# Side-chain swaps in a nanobody directed at Pal

The target was the bacterial peptidoglycan-associated lipoprotein Pal.

Target sequence: MDLNTKTLDEINKESPLQPVFFNLDSAEIAEDGQSALQQNSEILEQYDNWVVTVEGHCDERGTAEYNLALGERRALAARNYLVSLGIPADRVKTVSYGKEFPFDPGHSEDAWSKNRRAHFVVTGK

Starting nanobody, numbered sequentially along its chain: EVQLVESGGGLVQPGGSLTLSCAASGFTVSSYYMAWYRQAPGKKRELVAGIHDGGYTRYMDSVKGRFTISRDNAKNSVYLQMNSLRAEDTAVYYCARWDEEGGNVLSPKHWGQGTLVTVSS

All structures and binding effects described here were computed, and none was measured.

## 1. R58T

In the binder's CDR2, R58 formed a salt bridge with Pal E55 and lay against Pal Y97, F101 and F103. With R58T, predicted affinity fell sharply, and no reliable binding mode emerged. Threonine is short and neutral, so it probably replaced neither the charge pairing nor the long surface that arginine offered the aromatic rings.

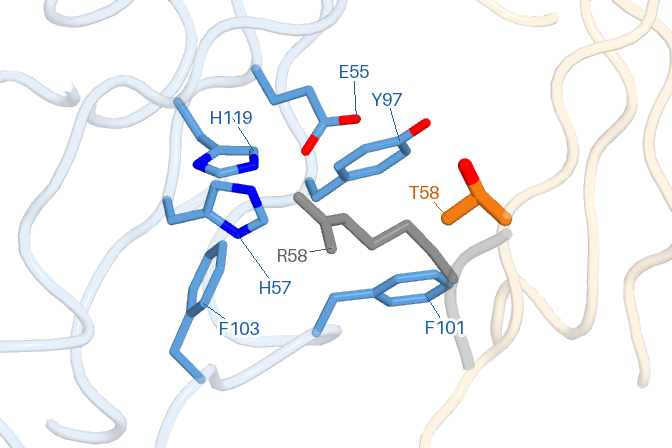
R58T is shown among Pal E55, Y97, F101 and F103, with the old side chain gray, the new one orange and target residues blue. Throughout, dashed lines are the polar contacts of just the one model drawn; only those that persist from model to model count as bonds in the text.

## 2. L106Y

L106Y altered a CDR3 residue whose backbone was hydrogen-bonded to that of Pal T94. The calculation strongly disfavored the swap and could not place the nanobody with confidence. Tyrosine has the same backbone groups as leucine, so the likelier difficulty was fitting its larger ring without displacing the loop.

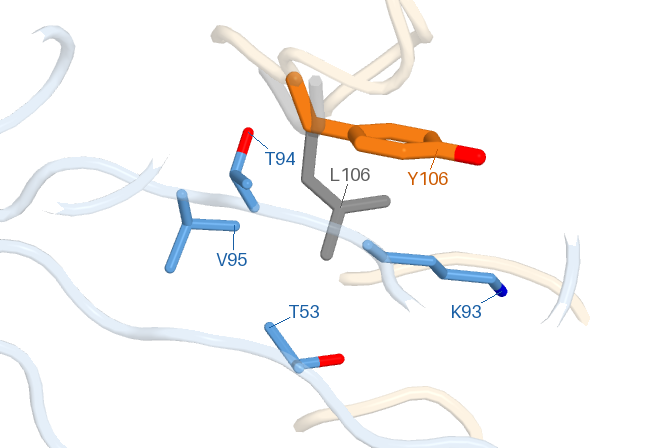
L106Y is shown beside Pal K93, T94 and V95.

## 3. G55E

G55E added an acidic side chain in CDR2, where glycine had only grazed Pal D9. The predicted effect was strongly negative, leaving the geometry of the complex uncertain. The loop may have needed a backbone conformation that glycine adopts more easily than other residues.

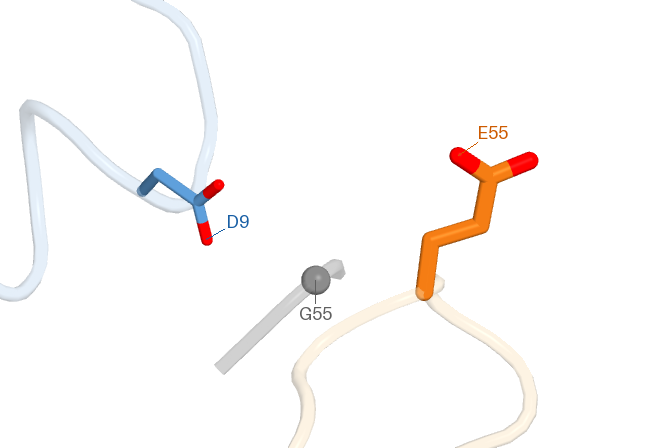
G55E is shown with Pal D9.

## 4. Y33W + G54L

Y33 in CDR1 both hydrogen-bonded to Pal Y97 and rested against it, while binder G54 lightly touched Pal L8 and T123. Y33W + G54L underperformed badly in silico and gave no dependable structure. Loss of the tyrosine hydroxyl or crowding by either larger residue could have been responsible, but the trial did not separate them.

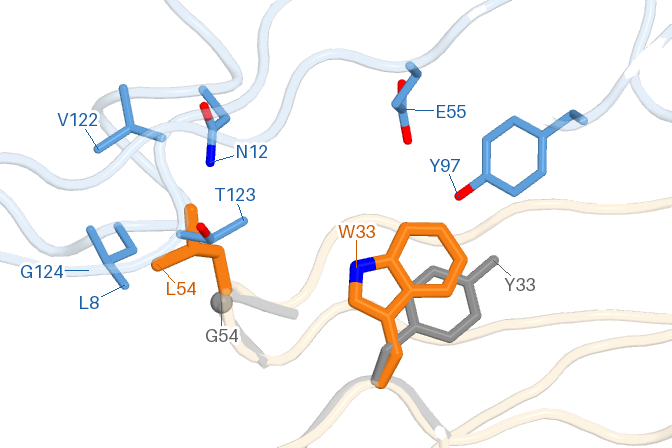
Y33W + G54L is overlaid on the earlier pose, near Pal L8, Y97 and T123.

## 5. G55H

G55H placed an imidazole ring where binder G55 had skimmed Pal D9. It was predicted to destabilize the complex severely, and its contacts could not be assigned. Since a largely neutral residue fared like glutamate, the loss of glycine seemed a better explanation than charge repulsion.

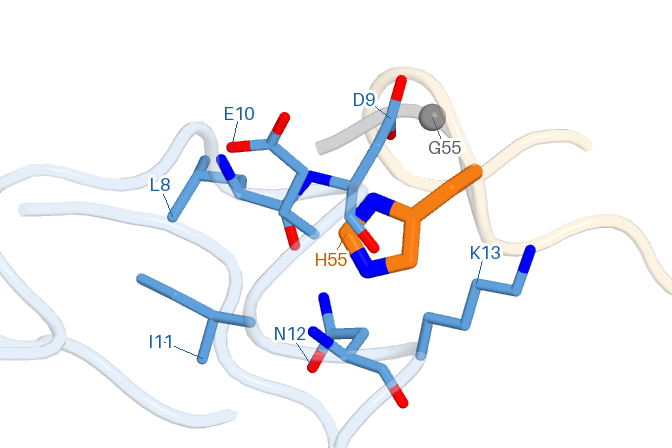
G55H is superimposed on the earlier pose, beside Pal L8, D9 and N12.

## 6. D53M + R58N

D53M + R58N removed two CDR2 charges: D53, in marginal contact with Pal T123, and R58, which engaged Pal E55 and the nearby aromatic rings. Predicted affinity dropped far below the baseline, with no convincing pose. Asparagine could not preserve the salt bridge, a plausible cause given the first trial, although methionine may also have contributed.

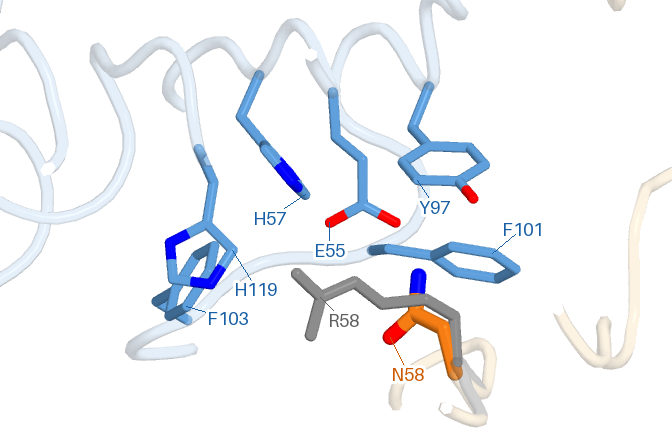
R58N is laid onto the earlier pose, among Pal E55, Y97, F101 and F103.

## 7. R58F

R58F put an aromatic ring in place of the arginine that paired with Pal E55 and leaned on Pal Y97, F101 and F103. The swap was heavily disfavored by the calculation, and the binding mode was unresolved. An aromatic neighborhood was apparently not enough to suit phenylalanine, which lacks arginine's charge and flexible reach.

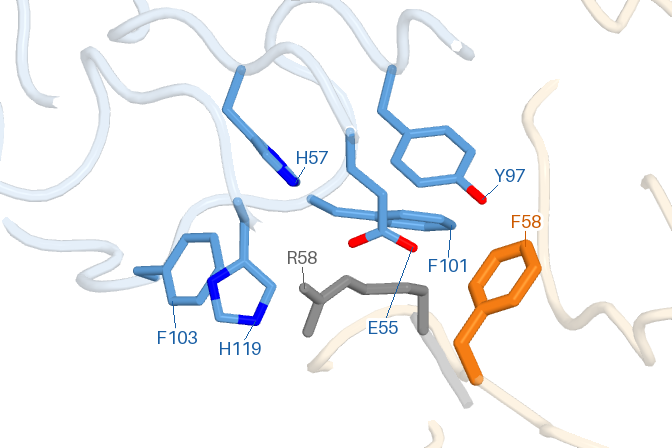
R58F is shown with Pal E55, Y97, F101 and F103.

## 8. Y56F

Y56F removed the hydroxyl from a CDR2 tyrosine that sat against Pal N12 and V121. The predicted effect was negative. Phenylalanine kept both contacts, but elsewhere binder D61 parted from Pal P102, and binder N104 lost its hydrogen bond to Pal R79. A hydroxyl may suit this partly polar site, though the local contacts did not explain the decline.

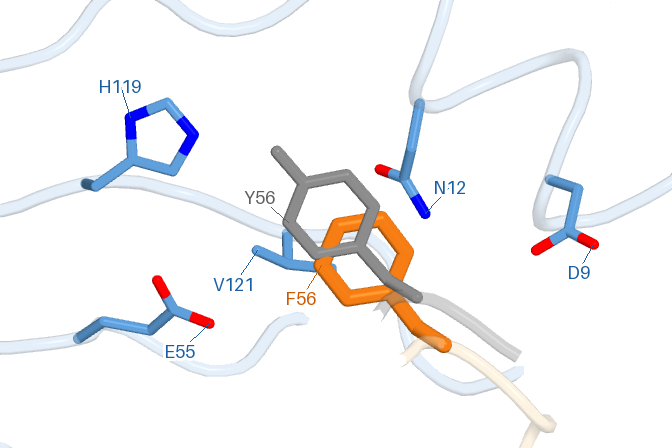
Y56F is shown next to Pal N12 and V121.

## 9. G50R + Y56T

In CDR2, G50R + Y56T enlarged a glycine that just reached Pal F101 and shortened the tyrosine adjoining Pal N12 and V121. The pair was predicted to destabilize the complex greatly, and no trustworthy pose was found. Arginine may have lacked room beside Pal F101, but this trial alone could not assign the loss to either swap.

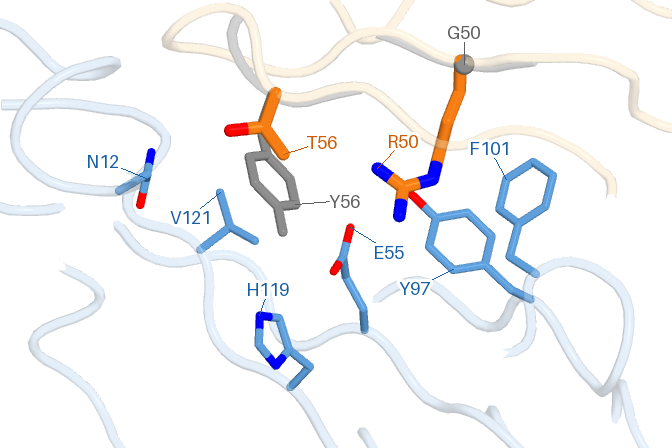
G50R + Y56T is overlaid on the earlier pose, with Pal N12, F101 and V121.

## 10. Y33L + Y59V

Y33L + Y59V replaced two binder tyrosines, the first packed against and hydrogen-bonded to Pal Y97, the second brushing Pal E100 and F101. Predicted affinity fell steeply, and the interface could not be modelled reliably. Leucine could not supply the hydrogen bond, while valine may have supported CDR2 less well than a ring. Either could have mattered.

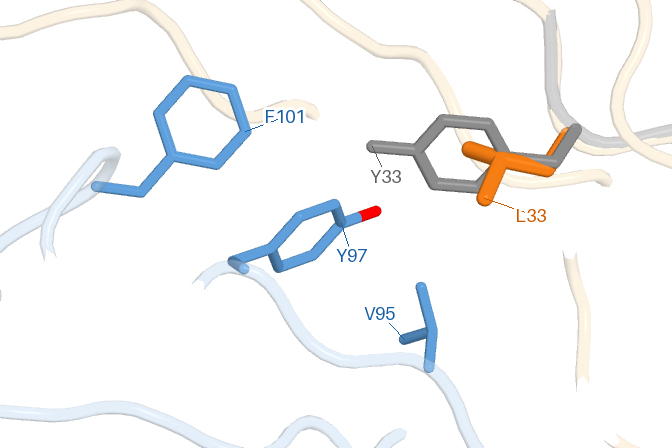
Y33L is shown near Pal V95, Y97 and F101.

## 11. G55R

G55R introduced a positive charge at the binder glycine bordering Pal D9. In silico it underperformed by a wide margin, without a credible pose to show any salt bridge. Acidic, largely neutral and basic residues had now fared alike, suggesting a need for glycine's small size or backbone freedom.

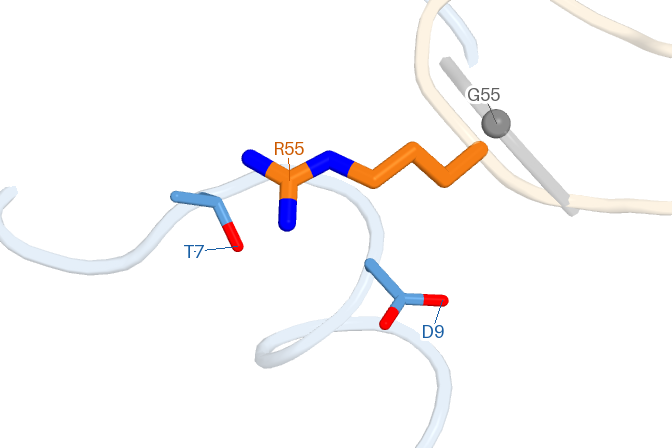
G55R is shown beside Pal T7 and D9.

## 12. V105L

V105L lengthened a CDR3 side chain that made only glancing contact with Pal E72, L76 and T94. Predicted affinity rose, and the variant became the baseline.

The nanobody shifted on the target, and its L105 settled against Pal V95. Binder D61 and K64 lost their contacts with Pal P102, and binder N104 lost its hydrogen bond to Pal R79. Leucine's extra reach probably allowed better hydrophobic packing on the Pal strand, in an arrangement that outweighed those losses.

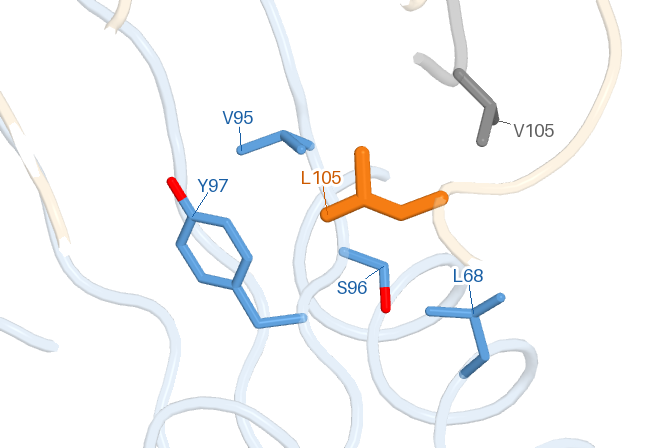
V105L is shown near Pal L68, V95 and Y97, with the old binder laid onto the new pose.

## 13. Y56T + Y59F

Y56T + Y59F was made on the baseline carrying V105L, where binder Y56 lay against Pal N12 and V121 and binder Y59 grazed Pal F101. The calculation favored the pair, and both swaps were carried forward.

Binder T56 retained only the contact with Pal V121, and F59 remained at the fringe of Pal F101. These contacts did not explain the gain, and neither swap could be credited alone. Threonine does keep a hydroxyl, which phenylalanine lacked in trial 8. Its acceptance here also cast suspicion on G50R in trial 9, although the baseline differed.

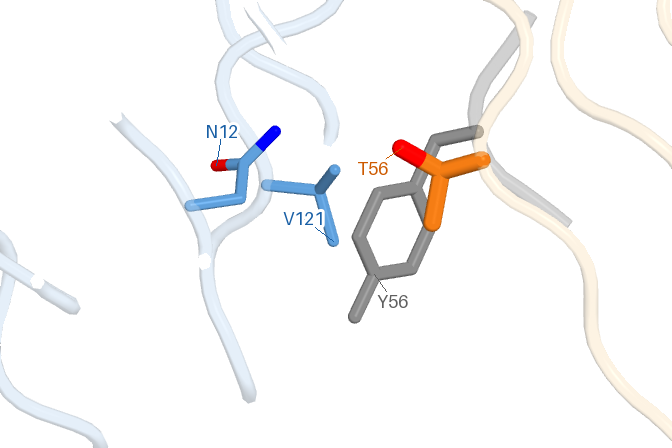
Y56T is shown with Pal N12 and V121.

## 14. G50E

G50E brought a carboxylate to a binder position in faint contact with Pal F101. The predicted effect was large and negative, with no well-defined complex. As with arginine earlier, a long charged side chain was probably hard to accommodate beside the target's aromatic patch.

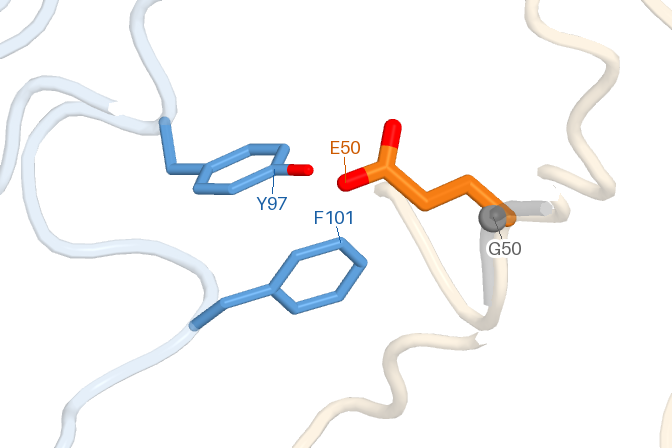
G50E is superimposed on the earlier pose, next to Pal Y97 and F101.

## 15. G54T

Binder G54 lay at the edge of Pal L8 and T123. G54T was predicted to destabilize the complex markedly, and no pose could be trusted. A β-branched residue may have strained the CDR2 turn or crowded the target. A need for glycine would also fit trial 4, which included leucine here.

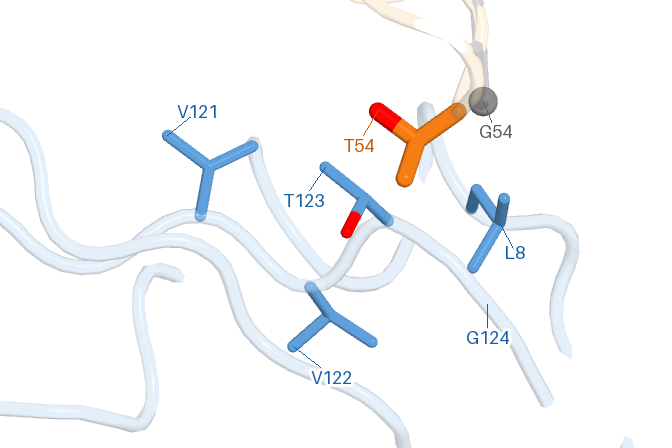
G54T is laid onto the earlier pose, near Pal L8, V121 and T123.

## 16. F59A

F59A removed a binder ring that scarcely met Pal F101. The variant greatly underperformed the baseline in silico. Alanine kept that marginal contact, while binder W98 gained packing with Pal Y97, and binder L105 with Pal L68 and E100. The contacts therefore did not account for the loss. The ring may instead have braced the nanobody's own structure next to R58, which would also fit the valine variant in trial 10.

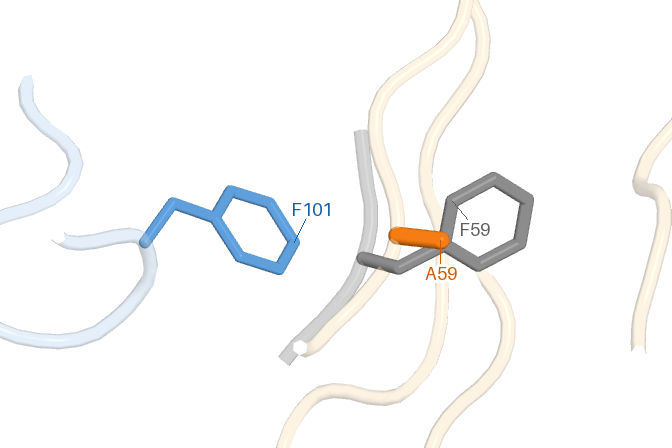
F59A is shown beside Pal F101.

## 17. L106W

In the current baseline, binder L106 nestled against A64 and L68 on a Pal helix. L106W was strongly disfavored by the calculation, and its placement remained uncertain. Tyrosine had fared similarly in the starting design, so large aromatic residues seemed to fit poorly in either setting.

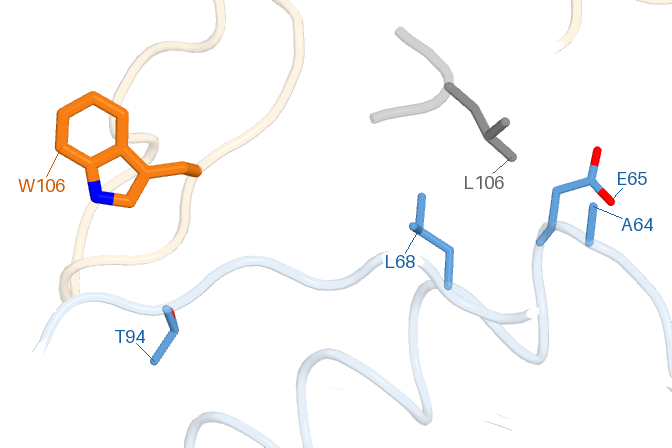
L106W is overlaid on the earlier pose, among Pal A64, E65 and L68.

## 18. H52T + N104Y

Binder H52 packed against Pal T53, E55 and T123 and hydrogen-bonded to Pal E55 and Y97, while binder N104 touched Pal L68. With H52T + N104Y, predicted affinity fell substantially, and no reliable interface emerged. Threonine was probably too short to maintain histidine's network, but a penalty from the bulky tyrosine could not be excluded.

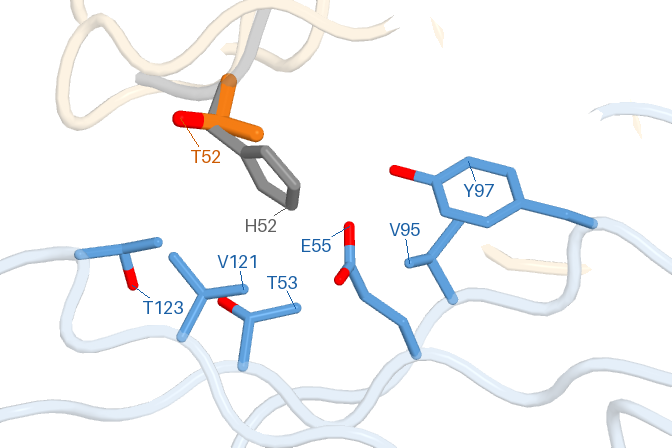
H52T is superimposed on the earlier pose, with Pal T53, E55, Y97 and T123.

## What the predictions favored against Pal

The best design was Y56T + Y59F + V105L. It far outperformed the starting nanobody in silico, although confidence in its modelled interface was moderate.

Final sequence: EVQLVESGGGLVQPGGSLTLSCAASGFTVSSYYMAWYRQAPGKKRELVAGIHDGGTTRFMDSVKGRFTISRDNAKNSVYLQMNSLRAEDTAVYYCARWDEEGGNLLSPKHWGQGTLVTVSS

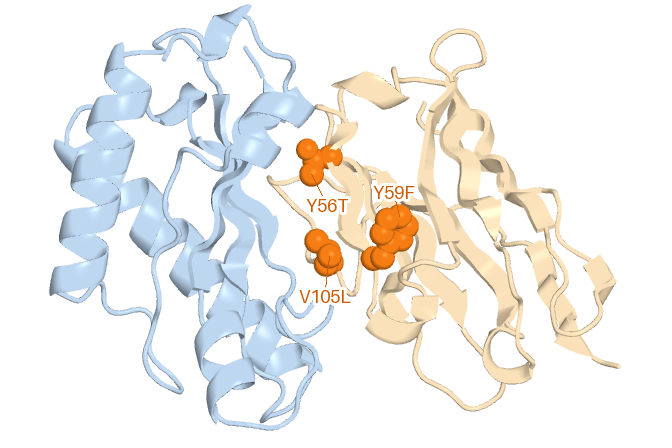
The whole final complex is shown with Pal pale blue, the nanobody pale orange and the side chains of Y56T + Y59F + V105L as orange spheres.

The modelled interface centered on Pal E55, Y97 and F101, where the predictions favored side chains that combine polar bonding with packing. Binder R58 supplied the salt bridge and lay against both rings. Binder H52 and Y33 supplied hydrogen bonds, though each was replaced only in paired swaps. Framework residues L47 and M60 also covered Pal F101, and binder D53 paired with Pal K93.

In CDR3, the predictions favored medium-sized aliphatic residues: leucine at 105 against Pal V95 and Y97, and leucine at 106 against Pal A64 and L68. Binder W98 and E100, both untested, added contacts along the Pal strand from K93 to V95. In CDR2, the preferred combination was threonine at 56 with an aromatic ring at 59.

The predictions argued against replacing binder R58, putting a large aromatic residue at 106, removing the ring at 59, or adding side chains to glycines 50, 54 and 55. Those glycines and the ring at 59 hardly touched Pal, so sparse contact with the target was a poor guide to which positions were free to change.